# Mutating a nanobody against translation initiation factor IF-3

An isoleucine stood out at this site, a hydrophobic side chain on a helix otherwise rich in arginine and glutamate. It belonged to the target, translation initiation factor IF-3 from Enterobacteriaceae, and the binder was a nanobody. All structures and changes in binding described here were predicted, not measured.

Target sequence: MKATIQVKLRSLIRFLEEGDKAKITLRFRGREMAHQQIGMEVLNRVKDDLQELAVVESFPTKIEGRQMIMVLAPKKKQ

Starting nanobody: QVQLVESGGGSAQPGGSLRLSCAVSGSTSDILYAGWFRQAPGKQRELVARIFAESGRTNYADSVKGRFTISRDNGWNTVYLQSNSLKPEDSAVYYCNVRRINDSGTRLENYWGQGTQVTVSS

The two are predicted to dock like this:
């Protein structure tokens, strides 16, 4: 759990620092489809954590096709 | 837990230089990036410089490009800001900032130092 989550955050930051957009996809199966609120909380947490590096280009309003997708764009290129 | 202590501030003449240091203690292995911010009286705190741990890439505010250099030692025990060609407009409290991933890997932690005053006389 801990190491897997650390790798995800490190990868998102790497994309953003390189000037690339970061696409965060949450996938839901079976019982997890009922957890739209949990998915929104996870995406909001990532958005808030990365607000110094990124702006939200696309934020989902609901689960579509068993997934929720958020797209972050880097604030500036250096 | 991470603790940050800035040093190296003080008074300078226009055109002078100061080297700011940020001593980083605690868990340095999970640092993702560090930076320097500054805040002058009546103004919002602004990013001055940032350095990413893994790539070593840097970002600078336009107002300091070519004059300031952020760096760090290999162990991330100290983060530096070499501030050259100082101007009265650079006068502010300078804060060290470190962002690291928390122990569970679920959040990005945000640490600040106490600040060090830089005053450039007119």
């Amino acid at each position: 759990m801990k190491a897997t989550i650390q790798v995800k955050l490190r990868s998102l930051i790497r994309f953003l620092e390189e000037g690339d957009k970061a696409k965060i996809t949450l996938r839901f199966r079976g019982r997890e489809m009922a957890h739209q609120q949990i998915g929104m909380e996870v995406l909001n947490r990532v958005k808030d954590d990365l607000q110094e590096l990124a702006v939200v280009e696309s934020f989902p309003t609901k689960i579509e096709g068993r997934q929720m997708i958020m797209v972050l764009a880097p604030k500036k290129k250096q | 837990q991470v603790q940050l202590v800035e040093s190296g501030g003080g008074s300078a003449q226009p055109g002078g230089s100061l080297r700011l240091s940020c001593a980083v203690s605690g868990s340095t292995s999970d640092i993702l990036y560090a930076g320097w911010f500054r805040q002058a009286p009546g103004k919002q705190r602004e990013l001055v410089a940032r350095i990413f741990a893994e790539s070593g890439r840097t970002n600078y505010a336009d107002s300091v490009k070519g004059r300031f250099t952020i760096s760090r030692d290999n162990g991330w025990n100290t983060v530096y800001l070499q501030s050259n060609s100082l101007k009265p407009e650079d006068s502010a409290v300078y804060y060290c900032n470190v962002r690291r991933i928390n122990d569970s890997g679920t959040r990005l932690e945000n640490y600040w130092g106490q600040g060090t005053q830089v005053t450039v006389s007119s």

Residues are numbered sequentially along each chain, without an antibody scheme. That isoleucine, I13, formed a hydrophobic patch with the target's L9 and L53, bordered by basic R10, R14 and R45 and acidic E17, E18, D49 and E52. The starting nanobody reached this surface with all three CDR loops and served as the first working design.

## Design 1: F52L+G105V+R107Y

Under F52L+G105V+R107Y, predicted binding was far worse. In CDR2, F52 had covered the target's I13, E17 and L53. In CDR3, R107 had formed a salt bridge with target D49, and G105 had grazed target L9. The variant could not be placed reliably, so the loss of the ring and the charge was only a possible explanation. The mutations were dropped.

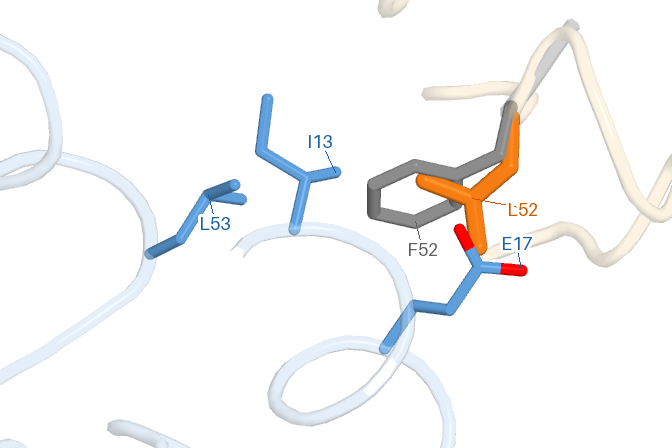
F52L laid onto the earlier pose, with the old side chain in gray, the new one in orange and target I13, E17 and L53 in blue. These views use one predicted model apiece and draw its polar contacts as dashes; only those that persist from model to model count as bonds in the text.

## Design 2: S55T

As for S55T, the binder was predicted to bind about as well as before. S55 in CDR2 had hydrogen-bonded to target E17, whereas threonine simply rested against it. The extra methyl group may have made up for the lost bond. Serine stayed.

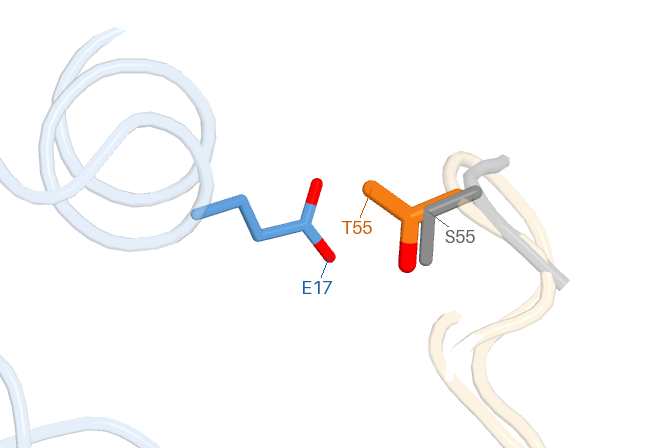
S55T beside target E17, with the old binder laid onto the new pose.

## Design 3: R50L+R57N+S104N

With R50L+R57N+S104N, the modelled interaction was essentially undisturbed. In CDR2, leucine gave up most of R50's contact with target L53, while N57 gained a hydrogen bond to target E17, which arginine had only brushed. Binder position 104 made no lasting contact either way, and binder L108 lost its backbone hydrogen bond to target D49. Gains and losses may have cancelled, and the working design was unchanged.

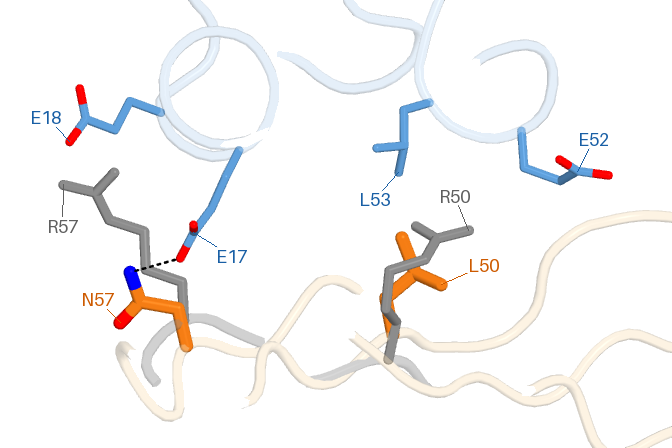
R57N and R50L with target E17, E18, E52 and L53.

## Design 4: R99W+T106D

Under R99W+T106D, computed binding was far worse, and no dependable pose emerged. R99 in CDR3 had paired with target E52 and hydrogen-bonded to the backbone of target D49, while binder T106 lay loosely by target L9 and D49. Removing a positive charge and adding a negative one plausibly suited this acidic edge poorly. Neither mutation was kept.

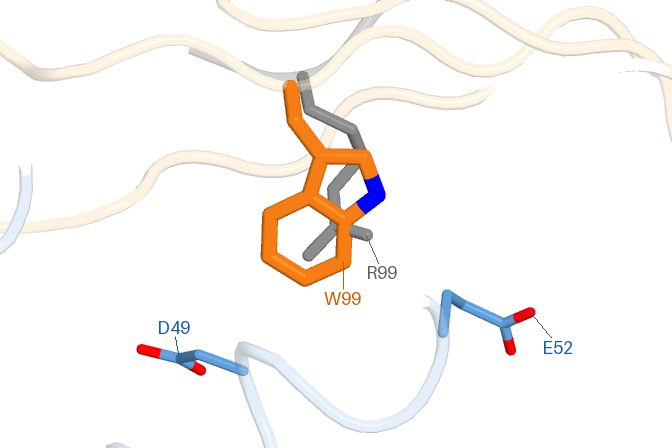
R99W with target D49 and E52.

## Design 5: R99Y+D103K+G105L

As for R99Y+D103K+G105L, the binder ended up with far worse predicted binding and an uncertain placement. Tyrosine could not replace R99's salt bridge to target E52. The new lysine replaced a residue with no stable target contact, and leucine added bulk near target L9. The three effects could not be separated, and all three mutations were discarded.

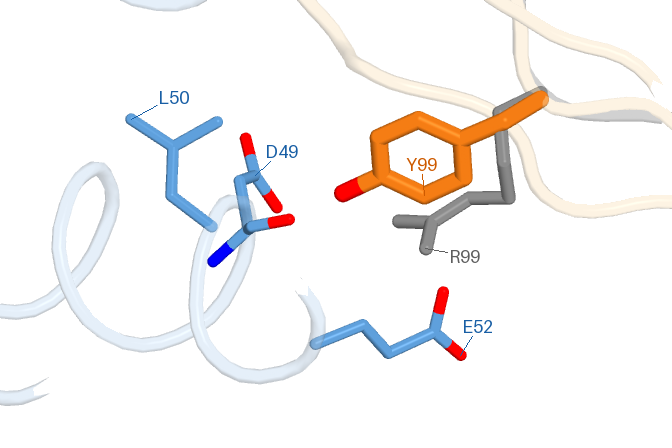
R99Y laid onto the earlier pose, with target D49, L50 and E52.

## Design 6: Y33F

Due to Y33F, the predicted interaction was greatly reinforced. Y33 in CDR1 had hydrogen-bonded to target E52 and leaned on L53. Without its hydroxyl, the ring lay against target I13 as well as E52 and L53.

CDR3 gained contacts too: the backbone of S104 bonded to target K8, G105 made a backbone-to-backbone hydrogen bond with target L9, and T106 met target Q6. Meanwhile, binder L32 left target R10 and I13, and binder F52 left I13. A wholly nonpolar ring probably settled better into the hydrophobic patch and allowed CDR3 to engage. This became the working design.

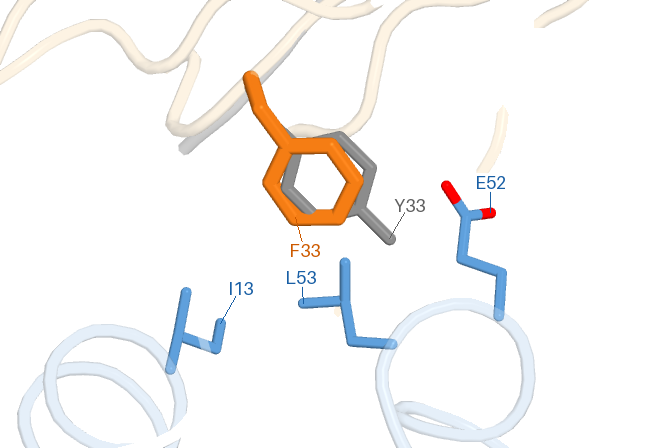
Y33F with target I13, E52 and L53.

## Design 7: F33L+R57K

Under F33L+R57K, modelled binding was worse. Leucine kept the contact with target L53 but no longer reached I13 or E52. K57 traded arginine's contact with target E17 for a salt bridge to E18, while binder R50 lost the bridge it had been making to target E52. The smaller side chain at binder position 33 was a plausible cause, though it was not tested alone. The pair was dropped.

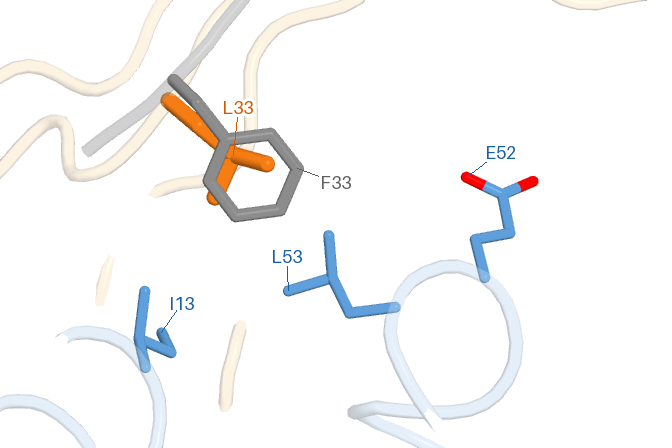
F33L with target I13, E52 and L53.

## Design 8: R99K+R107G

As for R99K+R107G, the binder was expected to bind far worse. K99 preserved the salt bridge to target E52. Glycine, however, lost R107's bridge to target D49 and its packing along R45 and D49, and binder F33 slipped off target I13 and E52. The contacts pointed more toward R107G, without clearing R99K. Both arginines stayed.

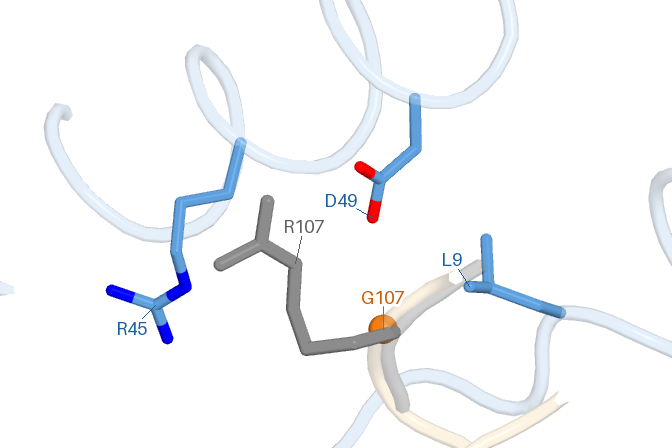
R107G with target L9, R45 and D49.

## Design 9: F33Y+F52Y

Due to F33Y+F52Y, the computed interaction was severely undermined, leaving no trustworthy pose. Both phenylalanines had touched target L53, and each now carried a hydroxyl, which is costly to bury without a good partner. F33Y reversed the earlier large gain and might have accounted for the drop alone, so the effect of F52Y remained unknown. Neither was retained.

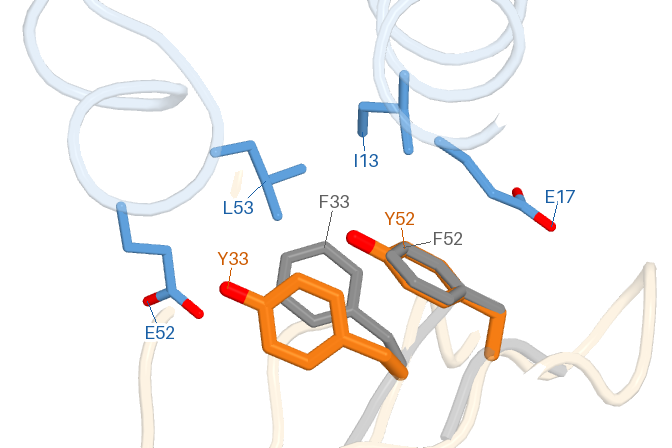
F52Y and F33Y laid onto the earlier pose, with target I13, E17, E52 and L53.

## Design 10: N59Q

Under N59Q, predicted binding was worse. This CDR2 residue merely shifted from a glancing contact with target K77 to one with K76, which did not explain the result. Farther away, binder residues 104 to 106 lost their hold on target K8, L9 and Q6, and binder L32 and F52 regained their starting contacts. The longer amide may have disturbed the overall seating, and it was not kept.

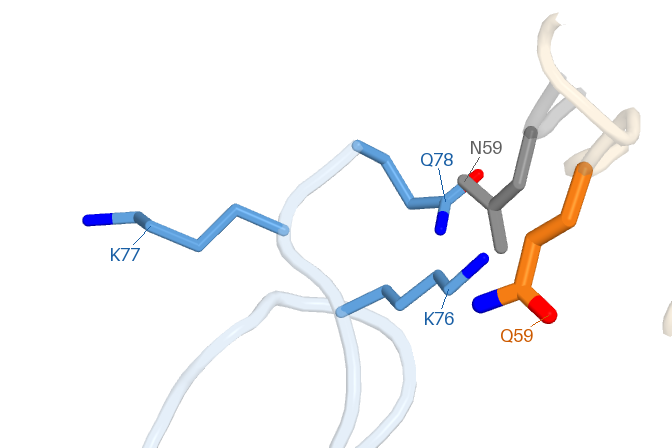
N59Q with target K76, K77 and Q78.

## Design 11: R107N

As for R107N, the binder ended up binding far worse in the prediction. Asparagine hydrogen-bonded to target R45 and removed the closeness of two positive charges, but it gave up the salt bridge to target D49 and the packing against both residues. Binder F33 also lost target I13 and L53. Arginine's reach and charge were apparently worth more than the repulsion cost, and R107 stayed.

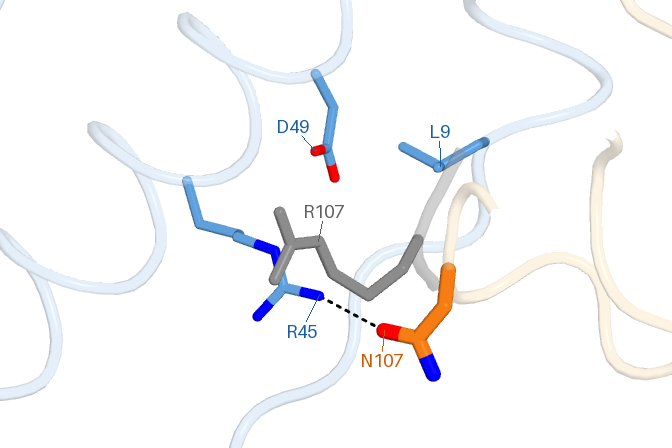
R107N with target L9, R45 and D49.

## Design 12: T28I+E54T

Due to T28I+E54T, the modelled interaction was undermined. Position 28 in CDR1 had no persistent target contact before or after. E54 in CDR2 had been paired with target R10, whereas the short, neutral threonine found no partner. Binder F33 again came away from target I13 and L53. Losing an acid beside the target's basic edge seemed the likelier cause, and both mutations were dropped.

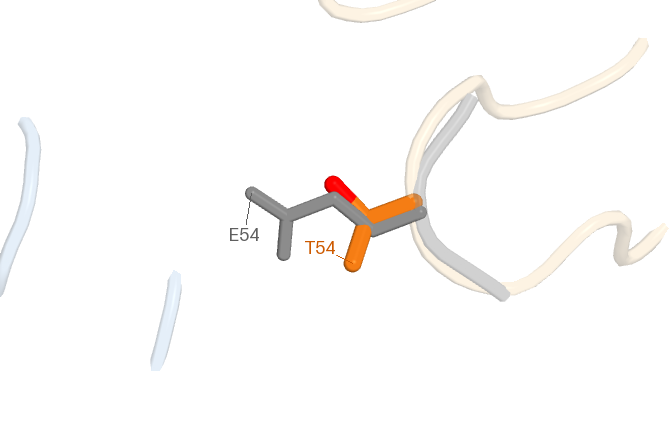
E54T with the old binder laid onto the new pose and no target residue near enough to draw.

## Design 13: R50H+G105W

Under R50H+G105W, computed binding was far worse, and the binder's position was unresolved. R50 had bridged to target E52 and lain against L53, a role that the shorter, mostly neutral histidine would struggle to fill. Tryptophan may also have crowded the place where G105 bonded to the backbone of target L9. The working design stood.

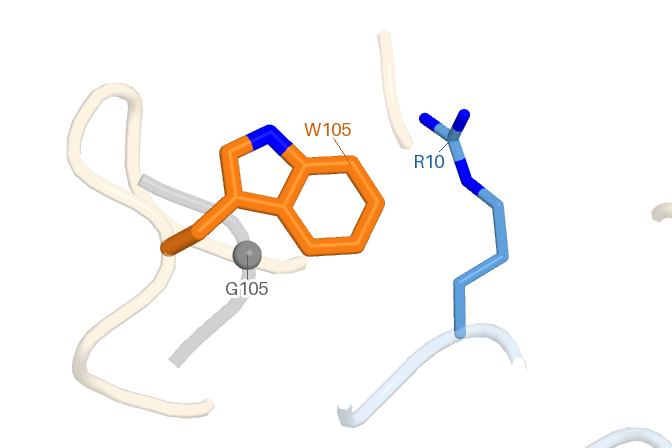
G105W with target R10.

## Design 14: F52P+T106V+L108Y

As for F52P+T106V+L108Y, the binder was predicted to bind far worse, with no credible pose to inspect. F52 had touched target E17 and L53, T106 had touched target Q6, and L108 had sat against target I13 and D49. Proline could have distorted CDR2, or tyrosine could have been too large for leucine's space. None was carried forward.

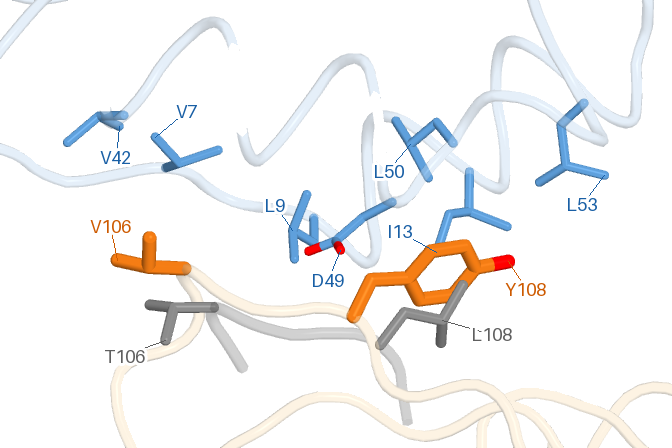
L108Y and T106V with target residues including L9, I13, D49 and L53.

## Design 15: R57K+G105E

Due to R57K+G105E, the predicted interaction was reinforced. E105 kept the backbone hydrogen bond with target L9 and added a salt bridge to R10. K57 only skimmed target E17 and E18, where arginine had pressed against E17. The new charge pair was the likelier source of the gain, although G105E was not tested alone. Both mutations joined Y33F in the working design.

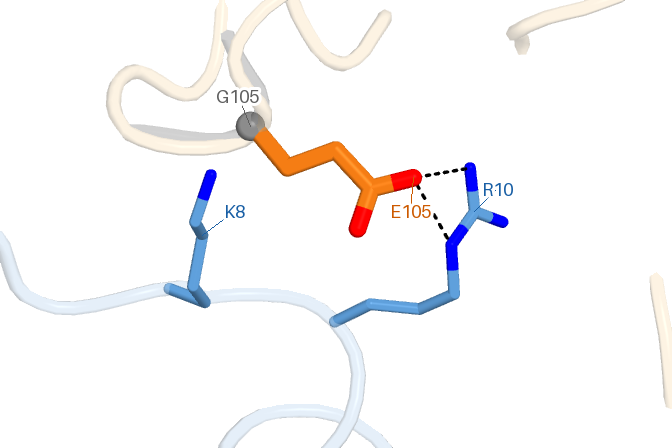
G105E with target K8 and R10.

## Design 16: L32A+S55Y+I101L

Under L32A+S55Y+I101L, modelled binding was better. Where serine had offered a hydrogen bond to target E17, Y55 spread across R14, E17 and E18 and bonded to E17 through its backbone. Binder position 32 remained marginal, and L101 kept isoleucine's contacts with target L9 and R10.

Elsewhere, binder D30 gained a salt bridge to target R10 and binder F52 returned to target I13, while binder E54 lost a bridge to target R14. The broad ring lying over long charged side chains may have driven the gain, but no variant isolated it. All three mutations entered the working design.

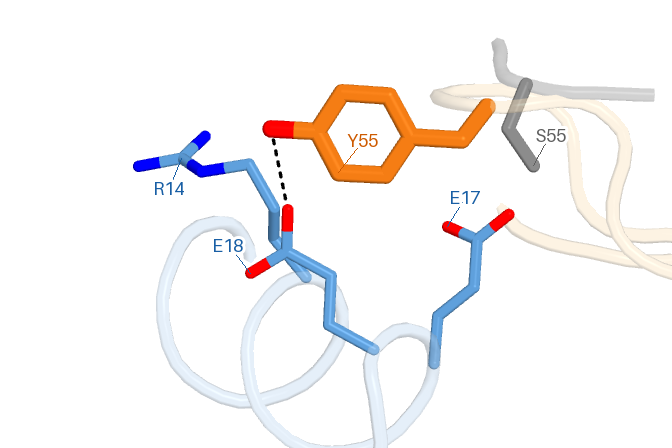
S55Y with target R14, E17 and E18.

## Design 17: F52T+S104T+R107A

As for F52T+S104T+R107A, the binder ended up with far worse computed binding. T52 hydrogen-bonded to target E17 but lost the ring's contacts with I13 and L53. T104 preserved the backbone bond to target K8, while A107 lost the salt bridge to target D49. Reduced hydrophobic cover and the missing charge could both have contributed. The mutations were discarded.

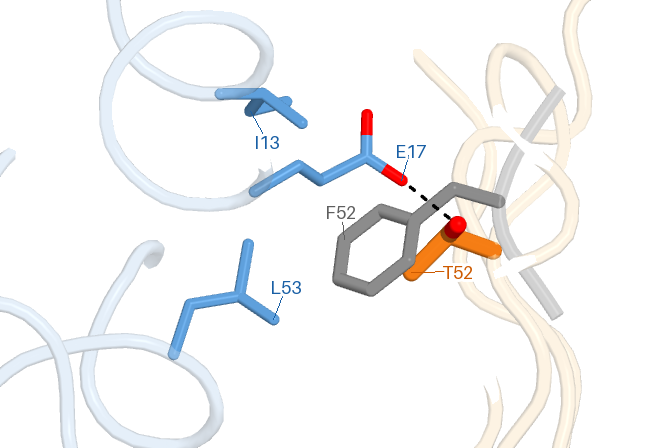
F52T with target I13, E17 and L53.

## The resulting nanobody: L32A+Y33F+S55Y+R57K+I101L+G105E

Design 16 was the best overall. Its predicted binding was far better than that of the starting nanobody, and its interface was modelled with confidence.

Final sequence: QVQLVESGGGSAQPGGSLRLSCAVSGSTSDIAFAGWFRQAPGKQRELVARIFAEYGKTNYADSVKGRFTISRDNGWNTVYLQSNSLKPEDSAVYYCNVRRLNDSETRLENYWGQGTQVTVSS

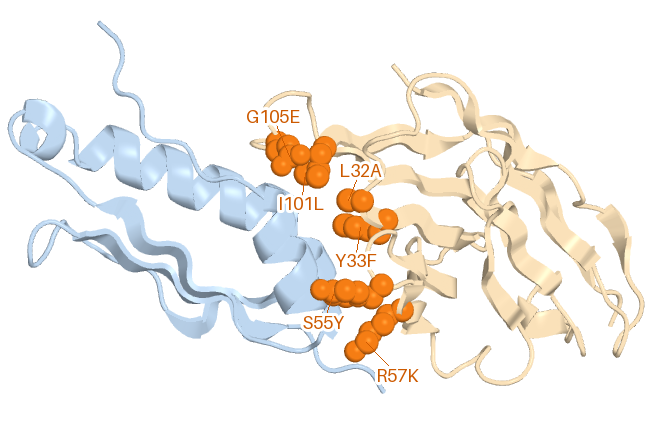
The whole final complex, with the target in pale blue, the binder in pale orange and side chains that differ from the start as orange spheres.

## What this target wants from a binder

The predictions favored a nonpolar center, with binder F33 and F52 over target I13 and L53, flanked by binder L108 on I13 and L101 on L9. The clearest evidence came from binder position 33, where phenylalanine far outperformed tyrosine. Support for F52 and L108 came only from contacts and combined mutations.

Around that center, they favored complementary charges. Binder R107 paired with target D49, and every design that replaced it fared far worse, including the single mutation. Binder R50 and R99 faced target E52, while binder D30 and E105 faced target R10. The best design also laid Y55 across target R14, E17 and E18 and held the CDR3 backbone against target K8 and L9.

The predictions argued against a hydroxyl on the ring at binder position 33, a short neutral residue at 107 and glutamine at 59. Less certainly, because the mutations came in groups, they disfavored leucine at 33, replacing F52 or E54, aromatic residues at 99 and hydrophobic bulk at 105.